Q: The target is SkfE, the SkfA peptide export ATP-binding protein from Kocuria.

Target sequence: MPENPTPRRATDGRDNNTATGTPLLDVNSVTCGYERAPLVEDVTFRLVRGEAIVLTGPNGAGKSTLLRTLAAQQRALSGELRLSGRPMIENSLFYRQNVSSLFDEDAFLPGLTVRQHLQLVARGHRMPEPDTAVDQALDEFGLIERAAVSPYELSSGQRRRALLATTFLRPFALLILDEPEQRLDGEMRSWLTARLVEHRESGAGILVATHDQGLADAVGTSRVALDAHGGWKLHGSSTNDPHGSA

Starting nanobody, numbered sequentially along the chain: QVQLQESGGGLVQTGGSLRLSCKASGRTSRLRVMAWSRQAPGKQREFVASIYILVDFTYYSGSVKGRFTVSRDNAKETVYLQMNDLKPEDSAVYYCAARRRFIFGNRLERYEYWGRGTQVTVSS

Predicted complex (target, then binder):
Amino acid sequence: MPENPTPRRATDGRDNNTATGTPLLDVNSVTCGYERAPLVEDVTFRLVRGEAIVLTGPNGAGKSTLLRTLAAQQRALSGELRLSGRPMIENSLFYRQNVSSLFDEDAFLPGLTVRQHLQLVARGHRMPEPDTAVDQALDEFGLIERAAVSPYELSSGQRRRALLATTFLRPFALLILDEPEQRLDGEMRSWLTARLVEHRESGAGILVATHDQGLADAVGTSRVALDAHGGWKLHGSSTNDPHGSA
Amino acid sequence: QVQLQESGGGLVQTGGSLRLSCKASGRTSRLRVMAWSRQAPGKQREFVASIYILVDFTYYSGSVKGRFTVSRDNAKETVYLQMNDLKPEDSAVYYCAARRRFIFGNRLERYEYWGRGTQVTVSS
Repeated sequence: MPENPTPRRATDGRDNNTATGTPLLDVNSVTCGYERAPLVEDVTFRLVRGEAIVLTGPNGAGKSTLLRTLAAQQRALSGELRLSGRPMIENSLFYRQNVSSLFDEDAFLPGLTVRQHLQLVARGHRMPEPDTAVDQALDEFGLIERAAVSPYELSSGQRRRALLATTFLRPFALLILDEPEQRLDGEMRSWLTARLVEHRESGAGILVATHDQGLADAVGTSRVALDAHGGWKLHGSSTNDPHGSA
Repeated sequence: QVQLQESGGGLVQTGGSLRLSCKASGRTSRLRVMAWSRQAPGKQREFVASIYILVDFTYYSGSVKGRFTVSRDNAKETVYLQMNDLKPEDSAVYYCAARRRFIFGNRLERYEYWGRGTQVTVSS
């Protein structure tokens, strides 16, 4: 049986970045929002490989805006972001090789079937066996029988699974996920949670906003809690505990 | 390279309880899901319950939900099926299964490793 060309990180999947080494994501005094309406101010924290930060807070506190800013998809009002010690630049090859993200919009290439969309993603990331990887992703996300239709012909739940398939298909070191459980039933939410734990245990860094308490409890190693007034707090992080073994 | 061994089957009266065990041995570090299935005489094998090993999340078929509980002892690499309030229609050979892949759904044909089964008989 052929090997999966998209390597899942095994238990040895850590890069040489130990718990005391260079953080995967380094957030320094980042303020996000709009010039006349900052939403979250002076955010500072680090994420190392094998850690997962759950972003919590009331609706409207700025969770999605902060995630987009930390993904370099929205410009910070101030502060600095580094990805493995390098400036975080969305259009760079380094960023594209290391960051995979999921937000609420349907980010499918127009005019393509689900299979064709995944094939283009796999080839764009130069995966060694792109067609095999795509077949495996379609199978894993329960999309084999709908692979030949447009993503816009899928139910909302099927379309969400296709977005998740796109997100997990390609290689990454850092996952940034905005409510990835949306439109999924309980079985799929539990499946997603287990898969996120596997990636974290294999050395991925995860930054996730979720309303699913089971996902938050199982995946998260620490929390960043936003309040409704632009403030934030970090809970449970141990930058002095390199436990991120996997 | 993974071996599954069930134990704990037997005869029990309606309304009684029974606990099945499934011990996994061999190269178990890659296992991700373990499950229980059952097959009554003349019927198709059916899914009963499963557990995601990394997070201990469990799933149950509608016919057993609320009566059966799956649990795991990671140190012993053993999965349990606690069966309460047993009914005659629960009589079957119960099989343990395991797989390494995170495949959405609980389709039995996706499981890579199977035990030999243990008989559960519920008398009236």

A: All structures and effects described here are computed predictions, and none has been confirmed by experiment.

Q: The first round changes two of the binder's arginines, with Arg32His in CDR1 and Arg101His in CDR3. What happens?

A: The calculation strongly disfavors the pair, so the starting sequence remains the working design. Arg32 forms a salt bridge with the target's Glu198, and Arg101 forms bridges with its Asp139 and Glu140. With the histidines, the binder can no longer be placed reliably. Histidine is shorter and mostly uncharged at neutral pH, so it is probably a poor partner for these acidic helix residues, though the blame cannot be divided between the two sites.

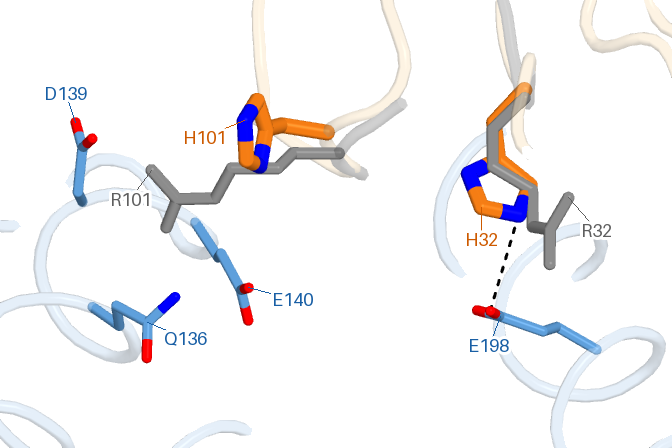
Arg32His and Arg101His are shown with the target's Asp139, Glu140 and Glu198, with old side chains in gray, new ones in orange and target residues in blue. Each close-up shows one of several predicted models, with close polar atoms joined by dashes; the text goes by what most predictions agree on, which may be fewer bonds.

Q: What about Arg32Asn together with Asn106Asp in CDR3?

A: This pair is favored and becomes the working design. The contacts do not explain why. Asn32 only grazes Glu198, and Asp106 gives up the hydrogen bond that Asn106 makes to the target's Glu187. The binder's Leu54 gains contact with Val197 on the target, but CDR3 loses a hydrogen bond and some packing.

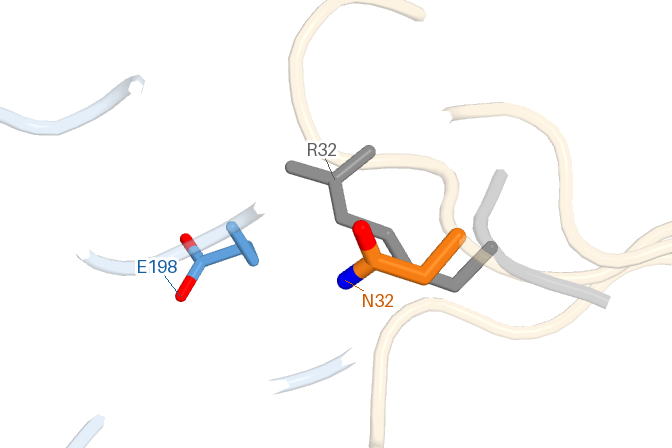
Arg32Asn is shown beside the target's Glu198.

Q: And if Asn32Arg puts the arginine back?

A: The calculation favors that, and it is carried forward. The salt bridge to Glu198 returns, suggesting that a long, positive side chain suits this spot. Three CDR3 contacts return too: the backbone hydrogen bond from Phe102 to the target's Trp191, Ile103 against Glu140, and Phe104 against Phe141. The working design now differs from the start only by Asn106Asp, which therefore earns the credit for the net gain, even without a lasting contact of its own.

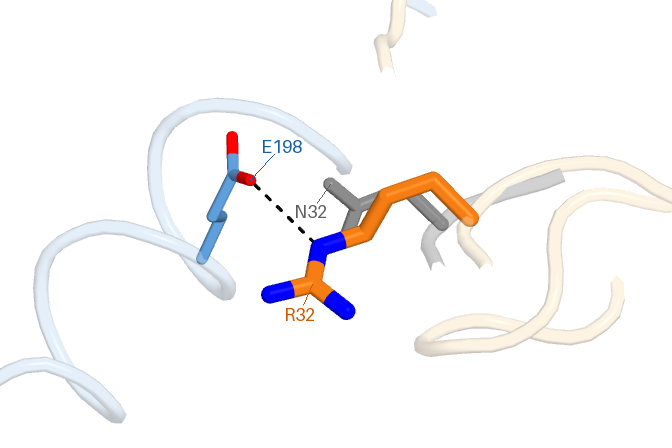
Asn32Arg is shown beside the target's Glu198.

Q: How do Ile103Val and Arg107Lys, both in CDR3, fare?

A: They are heavily disfavored, conservative as they look. Valine still rests against the target's Glu140, and neither arginine nor lysine at 107 holds a consistent contact. The binder's Tyr59 gains packing with Glu187, while its Phe104 loses touch with Arg161. A small shift in the loop may be responsible, but this round cannot say which substitution causes it.

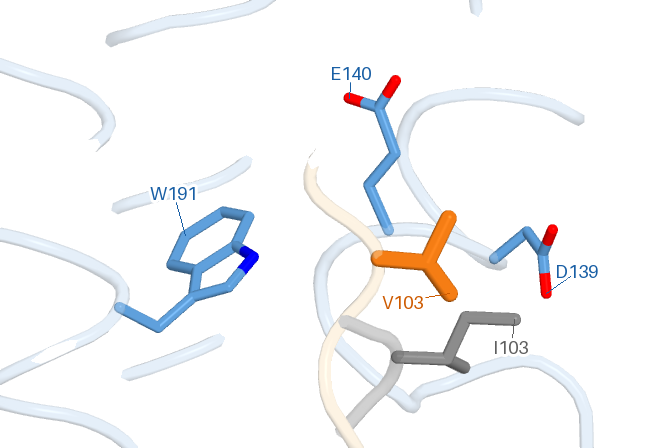
Ile103Val is shown with the target's Asp139, Glu140 and Trp191.

Q: What does Ile103Val do alone?

A: It too is strongly disfavored, so removing one methyl group is enough for a large loss. Valine touches Asp139 as well as Glu140, yet the neighboring Phe104 again loses the target's Arg161. The longer isoleucine may help position that ring, and Ile103 stays.

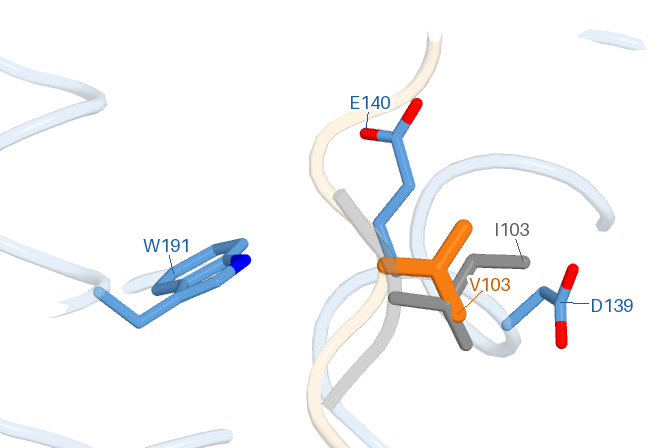
Ile103Val is shown near the target's Asp139, Glu140 and Trp191.

Q: One position earlier in the loop, what comes of Phe102Pro?

A: The calculation disfavors it sharply and finds no dependable binding arrangement. Phe102 lies along a target helix, against Ala194, Arg195 and Glu198, while its backbone hydrogen-bonds to Trp191. Proline offers less surface, lacks an amide hydrogen and restricts the backbone, any of which could undo that fit.

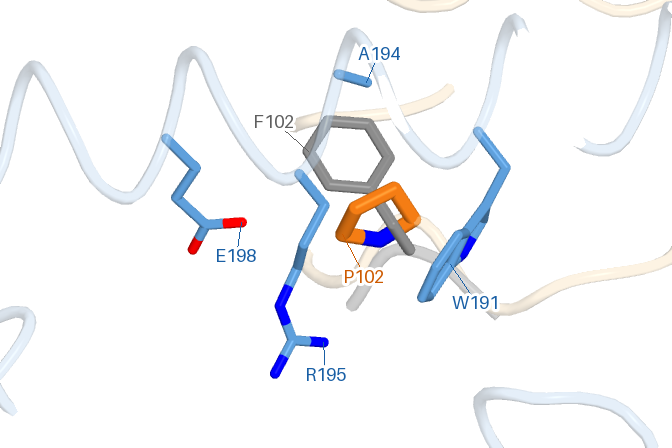
Phe102Pro is shown with the target's Trp191, Ala194, Arg195 and Glu198.

Q: What is the effect of reversing a charge with Arg107Glu?

A: It is disfavored by a wide margin. Neither residue makes a persistent contact with the target, so the cause is uncertain. The binder's Tyr52 and Tyr59 gain some packing, but Phe104 once more loses Arg161. Added negative charge near the target's Glu145 could be unwelcome, or the arginine may support the loop's shape.

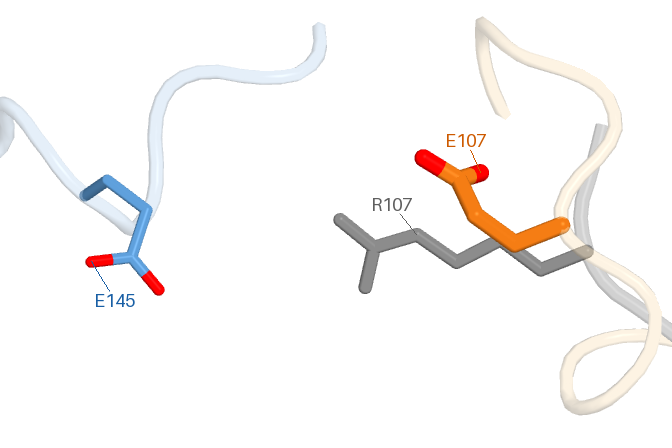
Arg107Glu is shown with the target's Glu145.

Q: Moving to CDR2, how is Val55Ile judged?

A: The calculation strongly disfavors it. Valine sits against the target's Ala194 and Val197, and isoleucine keeps both while reaching Thr193. However, the binder's Phe104 loses contact with Trp191. The extra bulk may nudge the nanobody out of position, so a new local contact need not mean a better overall fit.

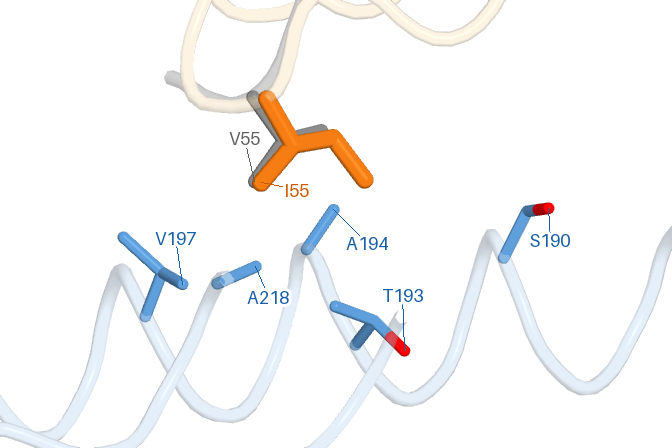
Val55Ile is shown with the target's Ser190, Thr193, Ala194 and Val197.

Q: What about Thr58Pro in CDR2 combined with Phe102Leu?

A: The combination is favored, and both substitutions enter the working design. Leu102 keeps the backbone hydrogen bond and the contacts with Ala194, Arg195 and Glu198, and it also nestles against Trp191. Position 58 stays clear of the target with either residue, but nearby Tyr52, Val55 and Tyr59 pick up the target's Ser190, Thr193 and Glu187, respectively. Leucine may fit the helix surface more closely, and proline may steady CDR2, though their contributions cannot be separated.

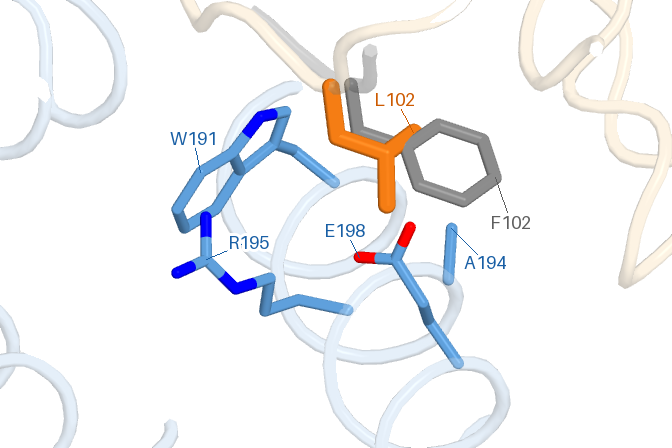
Phe102Leu is shown with the target's Trp191, Ala194, Arg195 and Glu198.

Q: How does the design respond to Tyr52Ile with Ile103Asn?

A: These are strongly disfavored by the calculation. Tyr52 spans the target's Ser190, Trp191 and Ala194, whereas isoleucine reaches only Ser190. Asn103 still touches Glu140, but is shorter and more polar than isoleucine. Lost coverage of the helix is a plausible cause, although either substitution could contribute.

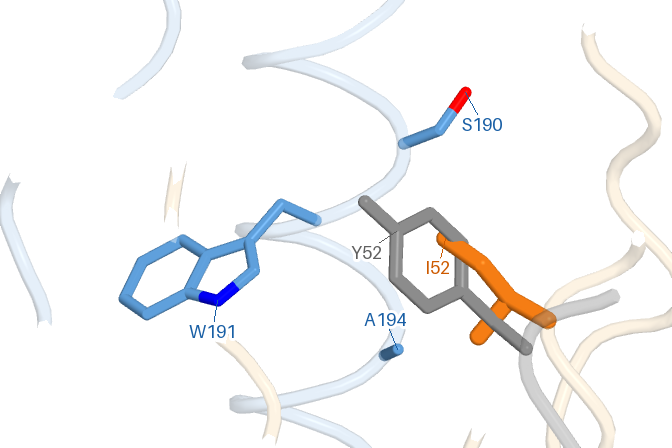
Tyr52Ile is shown with the target's Ser190, Trp191 and Ala194.

Q: And Phe57Met in CDR2 with Ile103Lys?

A: The calculation is essentially indifferent, and the working design is unchanged. Methionine keeps the target's Ser190 and Thr193 and adds Gly214. Lysine keeps Glu140 and forms a salt bridge with Asp139, but the binder's Arg101 loses its own bridge to that residue, and Arg32 and Leu102 lose some packing. The gains and losses may simply cancel, with one positive side chain replacing another at Asp139.

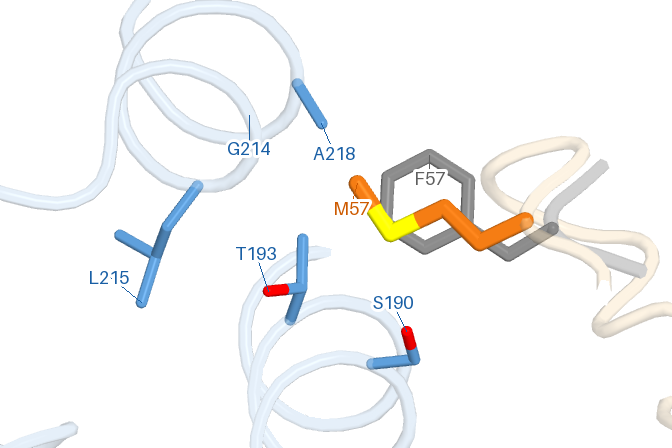
Phe57Met is shown with the target's Ser190, Thr193 and Gly214.

Q: What follows from Arg101Trp and Phe104Ile?

A: The pair is severely disfavored, and the predicted placement becomes unreliable. Tryptophan cannot replace the salt bridges from Arg101 to Asp139 and Glu140. Phe104 sits among the target's Phe141, Arg161, Glu187, Met188 and Trp191, with a hydrogen bond between its backbone and that of Glu140. Isoleucine would probably fill that space less well than a flat ring, but either loss might be enough.

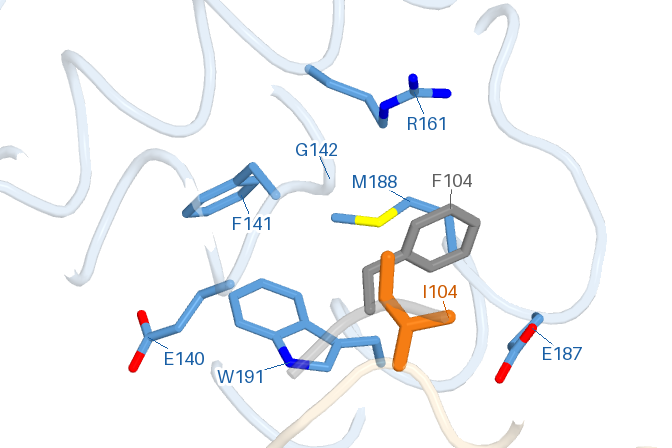
Phe104Ile is shown with the target's Glu140, Phe141, Arg161, Glu187, Met188 and Trp191.

Q: What does Phe57Lys do by itself?

A: It is neither favored nor disfavored, so Phe57 stays. Lysine keeps the target's Ser190 and lets go of Thr193, while the binder's Tyr52 loses Ala194. Together with the methionine result, this suggests that position 57 does not need an aromatic ring.

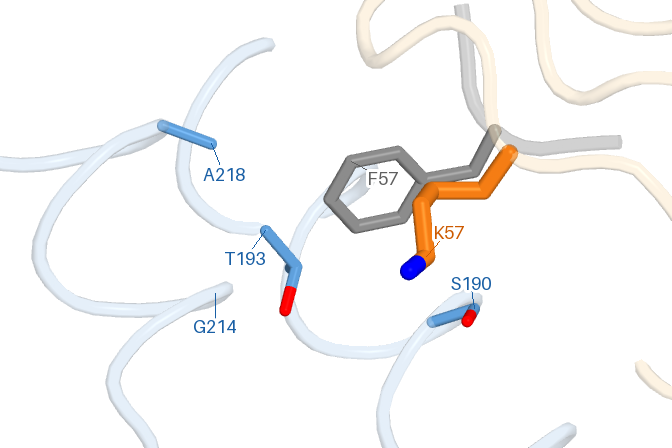
Phe57Lys is shown with the target's Ser190 and Thr193.

Q: How do Tyr52Met and Leu54Lys, both in CDR2, turn out?

A: The calculation disfavors them strongly. Methionine touches the same three target residues as tyrosine, though a flexible chain may cover them less well. Lys54 gains a salt bridge with the target's Glu201 but abandons leucine's contacts with Val197 and Glu198. An exposed ion pair may be poor compensation for that packing, although neither substitution is tested alone.

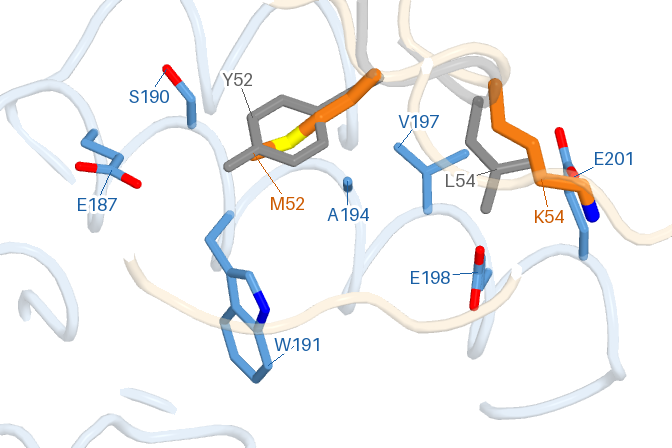
Tyr52Met and Leu54Lys are shown with the target's Ser190, Trp191, Ala194, Val197, Glu198 and Glu201.

Q: What about Arg101His with Gly105Asn in CDR3?

A: This pair is also heavily disfavored. His101 makes no lasting contact, so both of the arginine's salt bridges disappear. Gly105 only brushes the target's Glu187, and asparagine adds just a glancing touch on Gly142. The missing charge is a likely cause, though replacing glycine could also strain the loop.

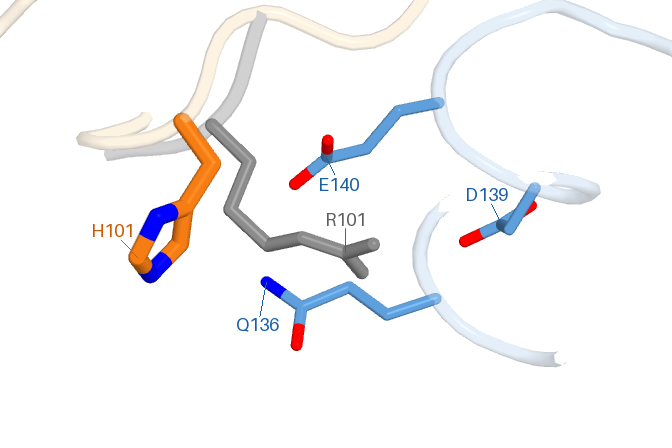
Arg101His is shown with the target's Gln136, Asp139 and Glu140.

Q: Which design comes out best overall?

A: It is the one carrying Thr58Pro, Phe102Leu and Asn106Asp. The calculation favors it greatly over the start and models its interface with confidence.

Its sequence is: QVQLQESGGGLVQTGGSLRLSCKASGRTSRLRVMAWSRQAPGKQREFVASIYILVDFPYYSGSVKGRFTVSRDNAKETVYLQMNDLKPEDSAVYYCAARRRLIFGDRLERYEYWGRGTQVTVSS

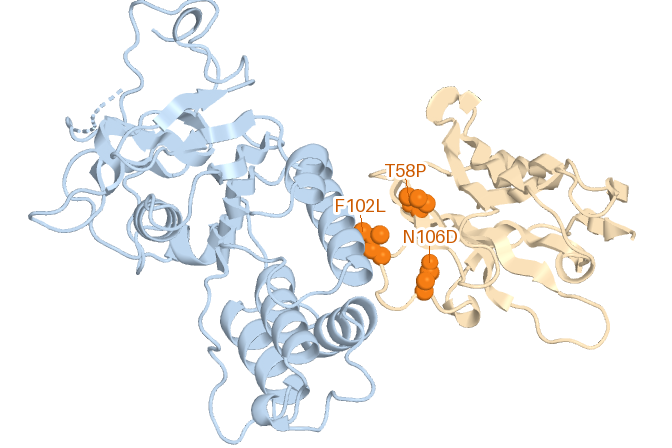
The whole final complex is shown with the target in pale blue, the binder in pale orange and the side chains that differ from the start as orange spheres.

Q: What does this target want from a binder?

A: The predictions favor long, positive side chains facing its acidic residues: Arg32 at Glu198, Arg101 at Asp139 and Glu140, and Arg110, which is never varied, at Asp139. Every design without Arg101 fares much worse, though each carries a second substitution.

Along the target helix from Glu187 to Glu198, they favor closely fitted, largely nonpolar side chains: aromatic Tyr52, aliphatic Leu54 and Leu102, and small Val55. The binder's Phe104 appears to anchor CDR3 between Phe141, Arg161, Met188 and Trp191, and the backbones at 102 and 104 supply hydrogen bonds. Away from direct contact, Asp106 is favored, as is Pro58 in company with Leu102. Position 57 tolerates change.

The substitutions to avoid, by these predictions, are proline at 102, isoleucine at 55, valine at 103 and glutamate at 107. Even an added salt bridge or contact brings no predicted gain in these rounds when existing ones are lost along with it.